# Antibody replacements against a STAS domain-containing protein

The target was a STAS domain-containing protein from Pseudomonadota.

Target sequence: MAIKITEQSDTLTHISIADEMTIYTVLEQKNELLAQLKPGQQLQLDLSAVPEIDSAGMQLLIHLKKKAKQLDNEFSLTNHSQTVVEVIGLFNLTSFFGDPIVITADRSAS

Starting antibody Fv, each chain numbered sequentially: VH: QVQLKESGPGLVAPSQSLSITCTVSGFSLTDYAVNWIRQPPGKGLEWLGMIWSDGDTNYNSALKSRLSITKDNSKSQVFLKMNSLQTDDTARYYCARTGGRKKPIGGFEYWGQGTLVTVSA VL: DIQMTQTTSSLSASLGDRVTISCRASHDIDGNLNWYQQKPDGTLKLLIYYEEILNSGVPSRFSGSGSGTDYSLTISNLEQEDVATYFCQQNYNGRATFGGGTKLEIK

Computed backbone of the complex, before any changes:
């Protein structure tokens, strides 16, 4: 199993990815990972077993982070592989993935 | 496990007021917002308004002057009141809950069966 | 107020087809777009929320796409159980509005 749910509760889902995250894999990975973005909950991705990530894989992670913000979902990346750490650094995205997620429904818009 | 059920009067005369109760189970009204939606026969869906977990409300701006949404958290009930009914207020009335626990975010994940209200002389 | 338009009110297709249902918002809603299925018996079901996210238990042959003002629901490999009316709905400004619906039939 390339994507494995390793912990799931009413407030948290933890997932391990043990496959490359590249142009060849991201379409199916997107569907599976988006299904785990639950409103108002937490999603953690363990990327320690990801051997390779390309720009398509990074775009998927960026997309998930942005979508999580809309859902008030606390999305975080945990336990990066060395390859993933290097690619995140090359795209200057270390701060982006470390930022707090804050999404608020605005009552003043009534 | 999560359930919502509407209970209403069935038939109401024009110019009268409508009162509908949404009874919920499987969740607390102190944790989730509840929305009201209606559907006239053969027509589309119209959002009426919502009540937040803390009791604040938002209403459809076209209907705001005629609507009141309240709740009783201890009875797990949400109430819709609509004044000055006309025949075009004939519709199936639904209550629905969003997926987000703290905030009314996500789509309307859980729906009641709806209750038909006919406005006729 | 944000108006939602589904210009196609009814659509007829064959089993196994791929169909696309369109929805347009009067204002940019930044992906705050949900899709619902209403079966002939009146039962309503959330299919997709926030433009593309499948709700629990929804078959993967359903997908959503779009941005800004233009959104689409796609049903691949159409099945008999997909006979229904499909509504889009925005929740961008805290006052939800629905499209007029698109009725899907199997010919």
């Amino acid at each position: 199993m390339a994507i494995k749910i390793t912990e799931q509760s009413d407030t948290l889902t933890h997932i391990s990815i043990a496959d490359e995250m590249t142009i060849y894999t991201v379409l199916e990975q997107k569907n599976e990972l988006l299904a785990q973005l639950k409103p108002g909950q937490q999603l953690q991705l363990d990327l320690s077993a990801v051997p390779e990530i390309d720009s398509a894989g990074m775009q998927l992670l960026i997309h998930l982070k942005k979508k999580a913000k809309q859902l008030d979902n606390e999305f975080s990346l945990t336990n990066h592989s060395q390859t993933v750490v290097e690619v995140i650094g090359l795209f200057n995205l270390t701060s982006f993935f470390g930022d707090p997620i804050v999404i608020t429904a605005d009552r003043s818009a009534s | 496990q999560v359930q919502l059920k509407e209970s209403g009067p069935g038939l109401v005369a024009p110019s009268q007021s409508l009162s509908i109760t949404c009874t919920v189970s499987g969740f607390s009204l102190t944790d989730y917002a509840v929305n009201w939606i209606r559907q006239p026969p053969g027509k589309g869906l119209e959002w009426l308004g919502m009540i937040w977990s803390d009791g604040d409300t938002n209403y459809n701006s076209a209907l705001k002057s005629r609507l009141s949404i309240t709740k009783d958290n201890s009875k797990s009930q949400v109430f819709l009141k609509m004044n000055s009914l006309q025949t075009d207020d004939t519709a199936r009335y639904y209550c629905a809950r969003t997926g987000g626990r703290k905030k009314p975010i996500g789509g309307f994940e859980y729906w009641g069966q709806g209750t038909l209200v006919t406005v006729s002389a | 107020d944000i108006q939602m338009t589904q210009t196609t009110s009814s659509l007829s297709a064959s089993l196994g087809d791929r169909v696309t249902i369109s929805c347009r918002a009067s204002h940019d809603i930044d992906g705050n777009l949900n899709w619902y299925q209403q079966k002939p018996d009146g039962t309503l079901k959330l299919l997709i929320y926030y433009e593309e996210i499948l709700n629990s238990g929804v078959p993967s042959r359903f997908s959503g796409s779009g941005s800004g003002t233009d959104y689409s629901l796609t049903i691949s490999n159409l099945e008999q159980e997909d006979v229904a009316t499909y509504f889009c709905q925005q929740n961008y400004n805290g006052r939800a509005t629905f499209g007029g619906g698109t009725k899907l039939e199997i010919k």

All structures and binding outcomes here were computed, not measured.

## Mutant 1

The first mutant combined light-chain Y to W at position 49 and R to K at position 95. Framework residue Y49 had hydrogen-bonded to the target's L37 backbone and packed against P39 and L71, while R95 had no lasting contact.

Relative to the running best, still the starting design, the pair made a poorer predicted binder. No reliable pose emerged. Tryptophan may have been too bulky, though neither replacement was tested alone.

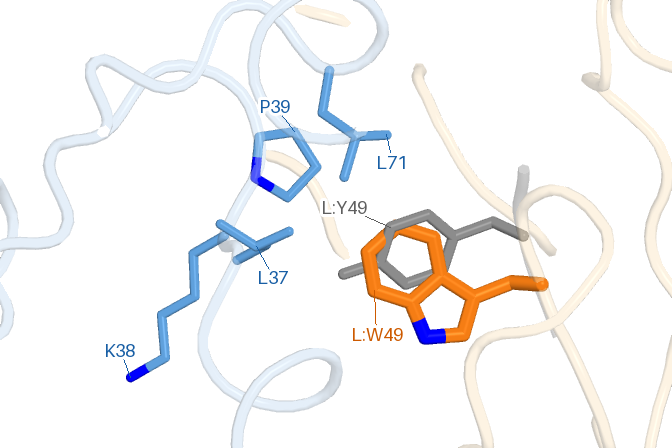
Light-chain Y to W at position 49 near target L37, K38, P39 and L71, with old side chains gray, new ones orange and target residues blue. In every panel, a dashed line is a polar contact in that particular model; the text counts only contacts that most of the models share.

## Mutant 2

Next came light-chain Y to Q at position 50, in CDR-L2. The tyrosine had made backbone hydrogen bonds with target K67 and Q70 and rested against Q70 and L71.

With this replacement applied, predicted binding was enhanced, and the mutant became the running best. Glutamine kept the K67 bond and the packing, leaned on K67 too, and hydrogen-bonded to Q70 itself instead of its backbone. A flexible amide probably suited this partly polar helix surface.

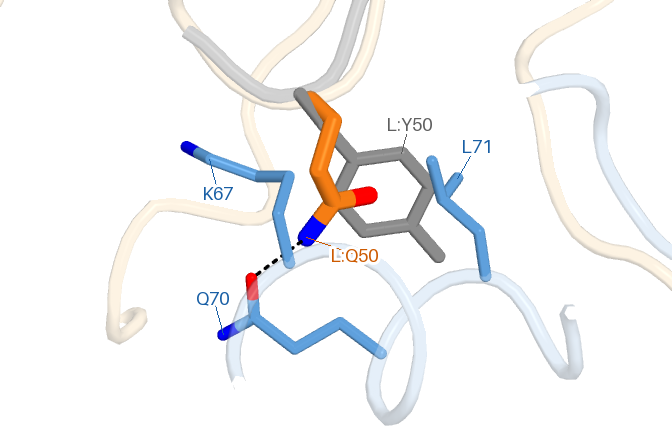
Light-chain Y to Q at position 50 beside target K67, Q70 and L71.

## Mutant 3

This mutant carried heavy-chain R to W at position 101, in CDR-H3. The arginine had only grazed target P39 and G40.

Computed binding came out far weaker than for the running best. The model found no dependable pose, perhaps because the large, rigid ring fitted badly against this target loop.

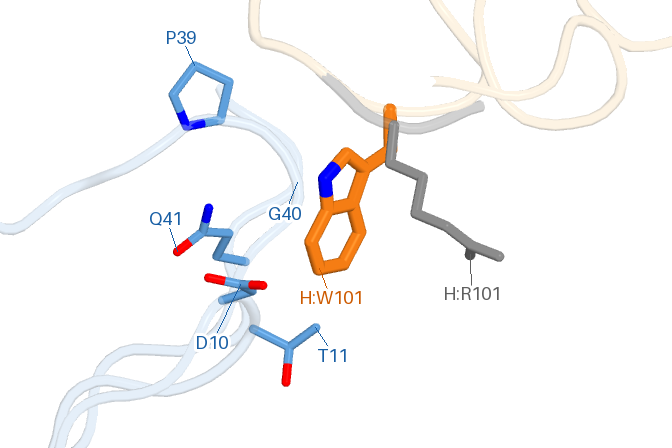
Heavy-chain R to W at position 101, overlaid on the earlier pose, with target D10, T11, P39, G40 and Q41.

## Mutant 4

Heavy-chain G to L at position 100 accompanied light-chain Q to T at position 50. G100 had brushed target P39 and G40, while Q50 had engaged K67, Q70 and L71.

Edited this way, the antibody was expected to bind much less strongly. The new leucine packed against P39 and light-chain I53 reached L71, but threonine lost the hydrogen bond to Q70, and heavy-chain I105 lost contact with target P39, L71 and D72. Leucine may have displaced its own loop, or threonine may have been too short.

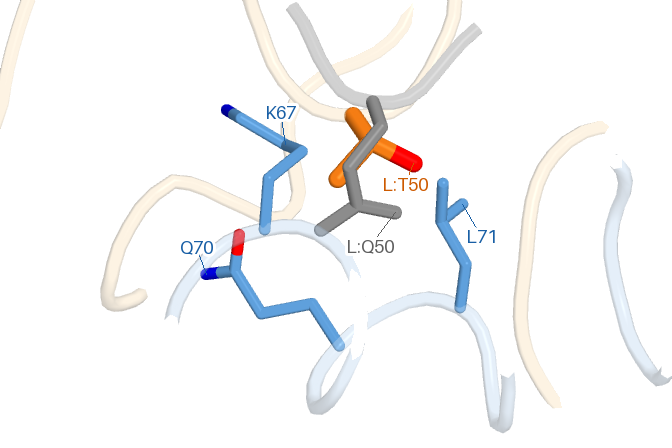
Light-chain Q to T at position 50 beside target K67, Q70 and L71.

## Mutant 5

Heavy-chain R to L at position 101 and G to R at position 106 joined light-chain D to L at position 30. R101 had skimmed target P39 and G40, G106 had skimmed P39 and L71, and D30, in CDR-L1, had hydrogen-bonded to Q70.

Carrying all three, the modelled complex appeared far less stable than the running best. Its pose was uncertain. Crowding at position 106 and a lost polar side chain at position 30 were both plausible causes.

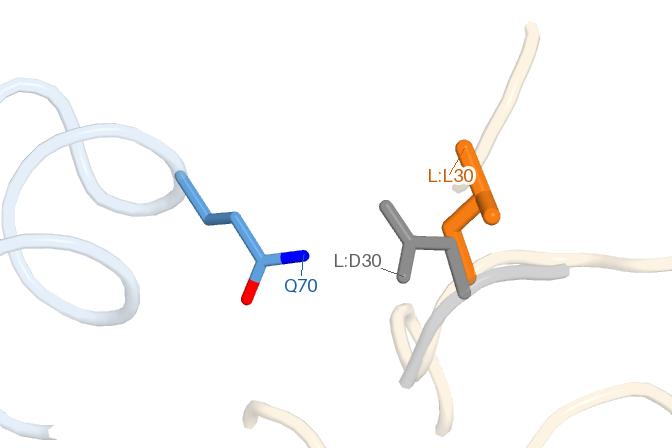
Light-chain D to L at position 30, overlaid on the earlier pose, with target Q70.

## Mutant 6

Heavy-chain I to F at position 105 came with light-chain Q to Y at position 50 and E to D at position 52. I105 had packed against target P39, L71 and D72, and Q50 against K67, Q70 and L71. E52 had formed salt bridges with K30 and K67, hydrogen-bonded to H63 and touched L34.

Predicted binding after these replacements was much weaker. No convincing pose remained. Restoring tyrosine undid an earlier gain, while aspartate may have fallen short of the lysines and phenylalanine may have crowded the interface.

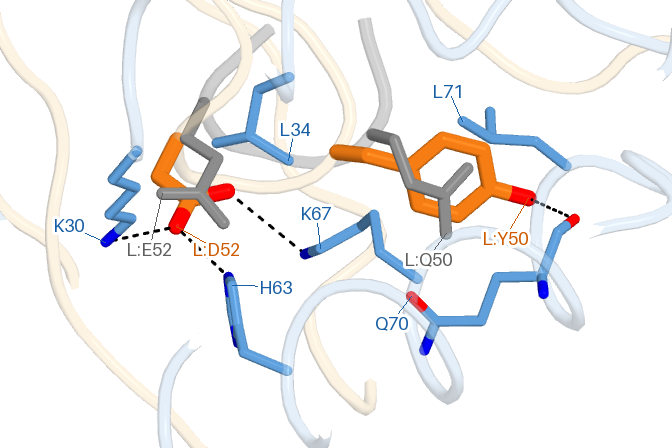
Light-chain E to D at position 52 and Q to Y at position 50, with target K30, L34, H63, K67, Q70 and L71.

## Mutant 7

This mutant paired light-chain E to Y at position 52 with I to M at position 53. E52 had bridged target K30 and K67, and both residues had packed against L34 and K67.

Relative to the running best, the pair made a poorer binder in the model. Methionine preserved isoleucine's contacts and tyrosine still bonded to H63, but both salt bridges vanished, the likeliest cost. Elsewhere, heavy-chain R101 gained packing, while heavy-chain I105 and light-chain D30 and Y49 each lost a contact.

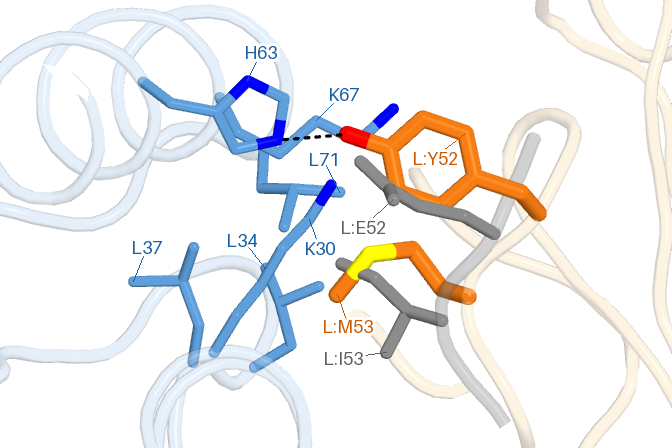
Light-chain E to Y at position 52 and I to M at position 53, with target K30, L34, L37, H63, K67 and L71.

## Mutant 8

Heavy-chain G to M at position 99 was combined with light-chain Y to F at position 49. G99 had scarcely reached target P39, while Y49 had packed against P39 and L71 and bonded to the L37 backbone.

With both applied, binding was predicted to be enhanced, making this the running best. Methionine packed against P39, which heavy-chain I105 no longer did. Phenylalanine kept the ring contacts without the hydrogen bond. Nonpolar cover around P39 probably helped, although neither replacement could be credited alone.

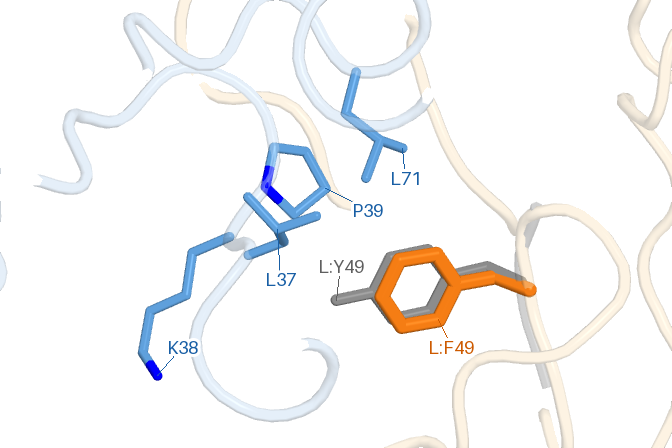
Light-chain Y to F at position 49 near target L37, K38, P39 and L71.

## Mutant 9

Here the replacement was light-chain I to Y at position 53. The isoleucine had sat against target L34 and K67.

Modelled binding came out far weaker than for the running best. Tyrosine packed against L71 instead and the pose shifted, separating light-chain D30 from target Q70 and light-chain F49 from L71. The ring seemed ill suited to a space that isoleucine and methionine had both occupied.

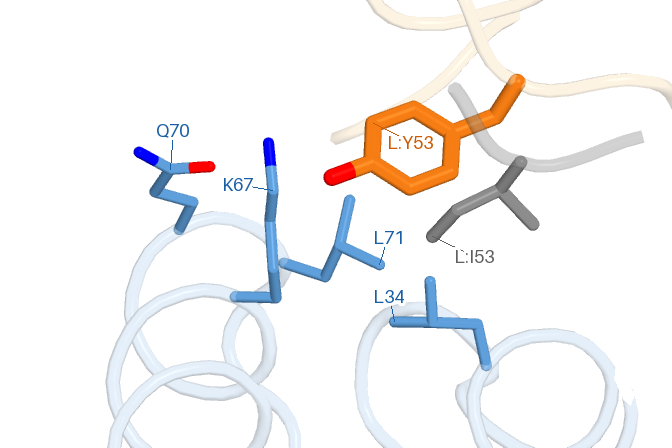
Light-chain I to Y at position 53 with target L34, K67, Q70 and L71.

## Mutant 10

Light-chain F to M at position 49 was paired with E to F at position 52. F49 had covered target P39 and L71, and E52 had held K30, K67 and H63.

So edited, the antibody was predicted to bind far less strongly. It had no trustworthy pose. Phenylalanine could form neither salt bridges nor a side-chain hydrogen bond, and losing the ring at position 49 may have added to the cost.

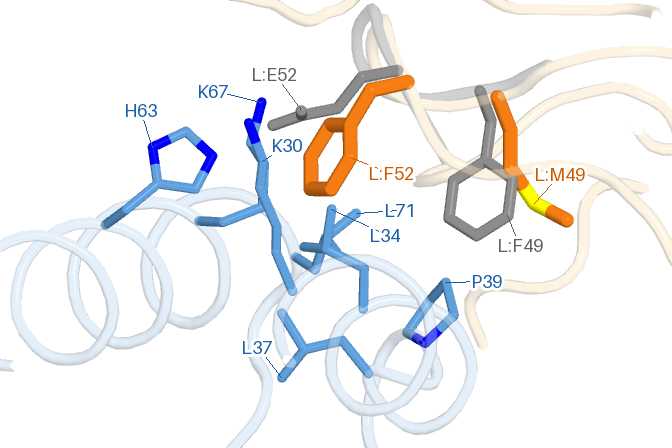
Light-chain E to F at position 52 and F to M at position 49, overlaid on the earlier pose, with target K30, L34, L37, P39, H63, K67 and L71.

## Mutant 11

This mutant had heavy-chain I to P at position 105, where isoleucine had touched target L71 and D72.

Carrying proline, the computed complex appeared much less stable than the running best. Position 105 retained only L71, light-chain D30 lost a bond to target Q70, and light-chain I53 picked up L37. These modest changes hardly explained the drop, but proline's constrained backbone may have strained CDR-H3.

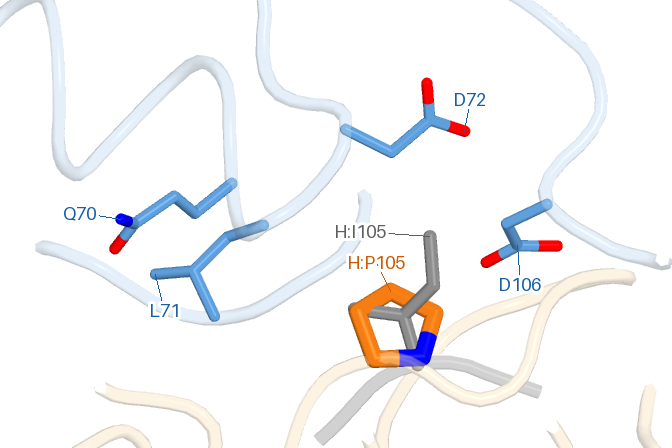
Heavy-chain I to P at position 105, with the old binder overlaid on the new pose, near target Q70, L71, D72 and D106.

## Mutant 12

Next was heavy-chain G to A at position 100, where glycine had lightly touched target P39.

Predicted binding afterwards was about the same, and the running best kept its glycine. Alanine packed against P39, but one methyl group apparently added little.

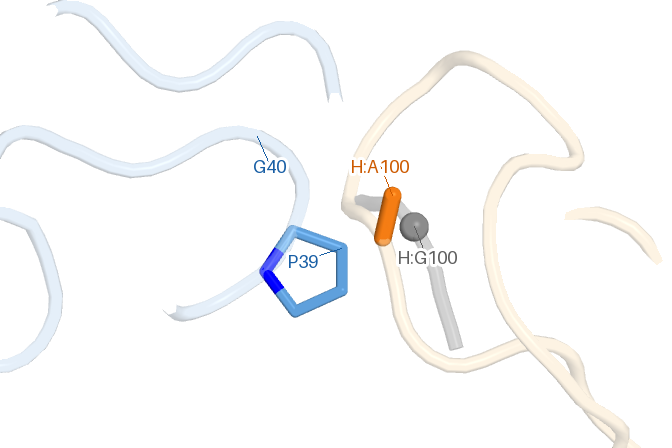
Heavy-chain G to A at position 100 beside target P39 and G40.

## Mutant 13

Light-chain D to G at position 30 came with F to H at position 49. D30 had made two kinds of hydrogen bond with target Q70, one involving backbone, and F49 had packed against P39 and L71.

Relative to the running best, these made a poorer predicted binder. Glycine kept only the backbone bond, and histidine hardly reached P39 or L71. Its smaller, more polar ring probably matched that nonpolar patch less well, though either loss could have mattered.

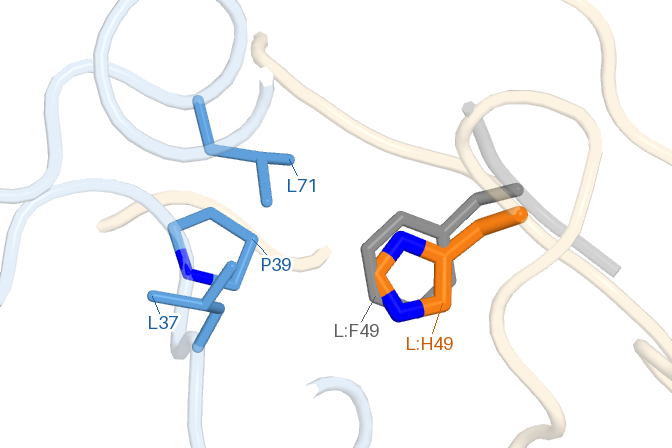
Light-chain F to H at position 49 near target L37, P39 and L71.

## Mutant 14

Heavy-chain K to A at position 103 was combined with light-chain D to G at position 30. K103, salt-bridged to target D72 in the starting design, had only grazed it in the running best. D30 had bonded to Q70.

With both applied, computed binding was sharply reduced. Alanine made no lasting contact, and glycine again kept only the backbone bond. Removing a positive charge near D72 may have compounded the loss at Q70.

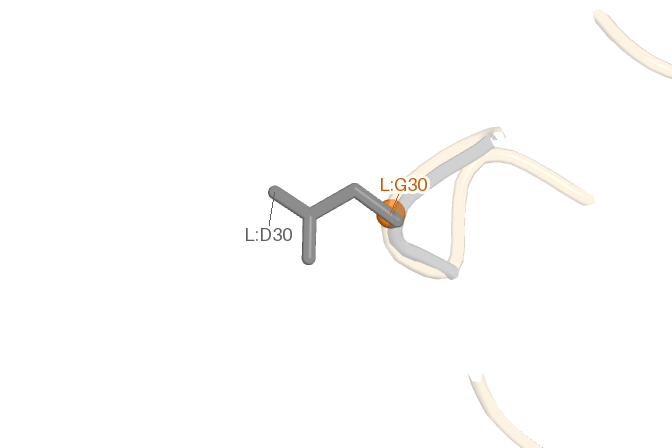
Light-chain D to G at position 30, with the old binder overlaid on the new pose and no target residue close enough to draw.

## Mutant 15

This mutant carried heavy-chain N to S at position 58, R to P at position 101 and I to V at position 105. Neither N58, in CDR-H2, nor R101 had held a stable contact, while I105 had touched target L71 and D72.

Predicted binding came out stronger than for the running best, and all three were kept. Proline packed against G40, valine retained L71, and serine stayed uninvolved. Light-chain Q50 and I53 stopped packing against K67. Proline may have steadied CDR-H3 here, but no replacement was isolated.

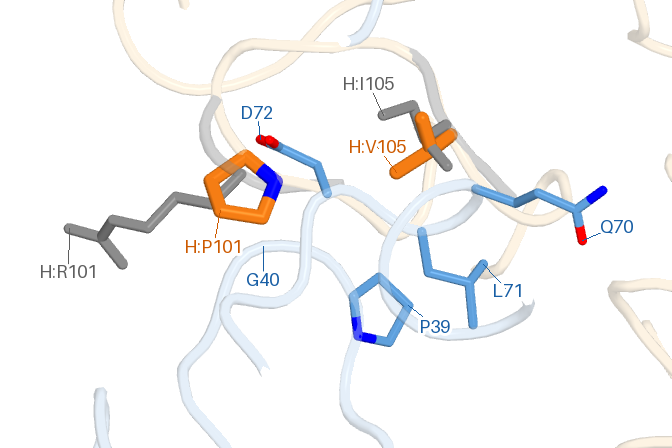
Heavy-chain I to V at position 105 and R to P at position 101, with the old binder overlaid on the new pose, near target P39, G40, Q70, L71 and D72.

## What the predictions favored

Mutant 15, which inherited the replacements of mutants 2 and 8, was the best overall. It had a confidently modelled interface and far stronger predicted binding than the starting design.

Final sequence: VH: QVQLKESGPGLVAPSQSLSITCTVSGFSLTDYAVNWIRQPPGKGLEWLGMIWSDGDTSYNSALKSRLSITKDNSKSQVFLKMNSLQTDDTARYYCARTMGPKKPVGGFEYWGQGTLVTVSA VL: DIQMTQTTSSLSASLGDRVTISCRASHDIDGNLNWYQQKPDGTLKLLIFQEEILNSGVPSRFSGSGSGTDYSLTISNLEQEDVATYFCQQNYNGRATFGGGTKLEIK

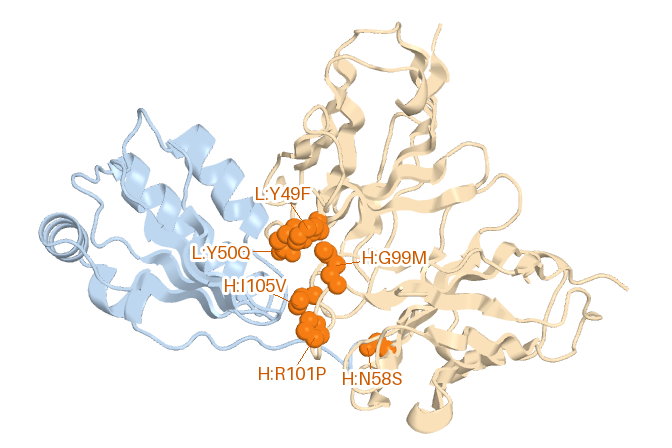
The final complex, with the target pale blue, the binder pale orange and side chains that differ from the start as orange spheres.

The predictions favored acidic and polar side chains against the target's helical surface. Light-chain E52 bridged target K30 and K67, E51 also paired with K67, and D30 bonded to Q70 while forming a salt bridge with K66. Glutamine at light-chain position 50, facing Q70, was the only gain traced to one replacement.

Nonpolar side chains covered the neighboring surface: light-chain F49 on target P39 and L71, light-chain I53 on L34, and heavy-chain M99, P101 and V105 on P39, G40 and L71 respectively. Heavy-chain K103 supplied a positive partner for target D72.

The clearest things to avoid were tryptophan at heavy-chain position 101, proline at heavy-chain position 105 and tyrosine at light-chain position 53, each of which sharply weakened predicted binding alone. Every mutant replacing light-chain D30 or E52 also fared worse, though always alongside other replacements.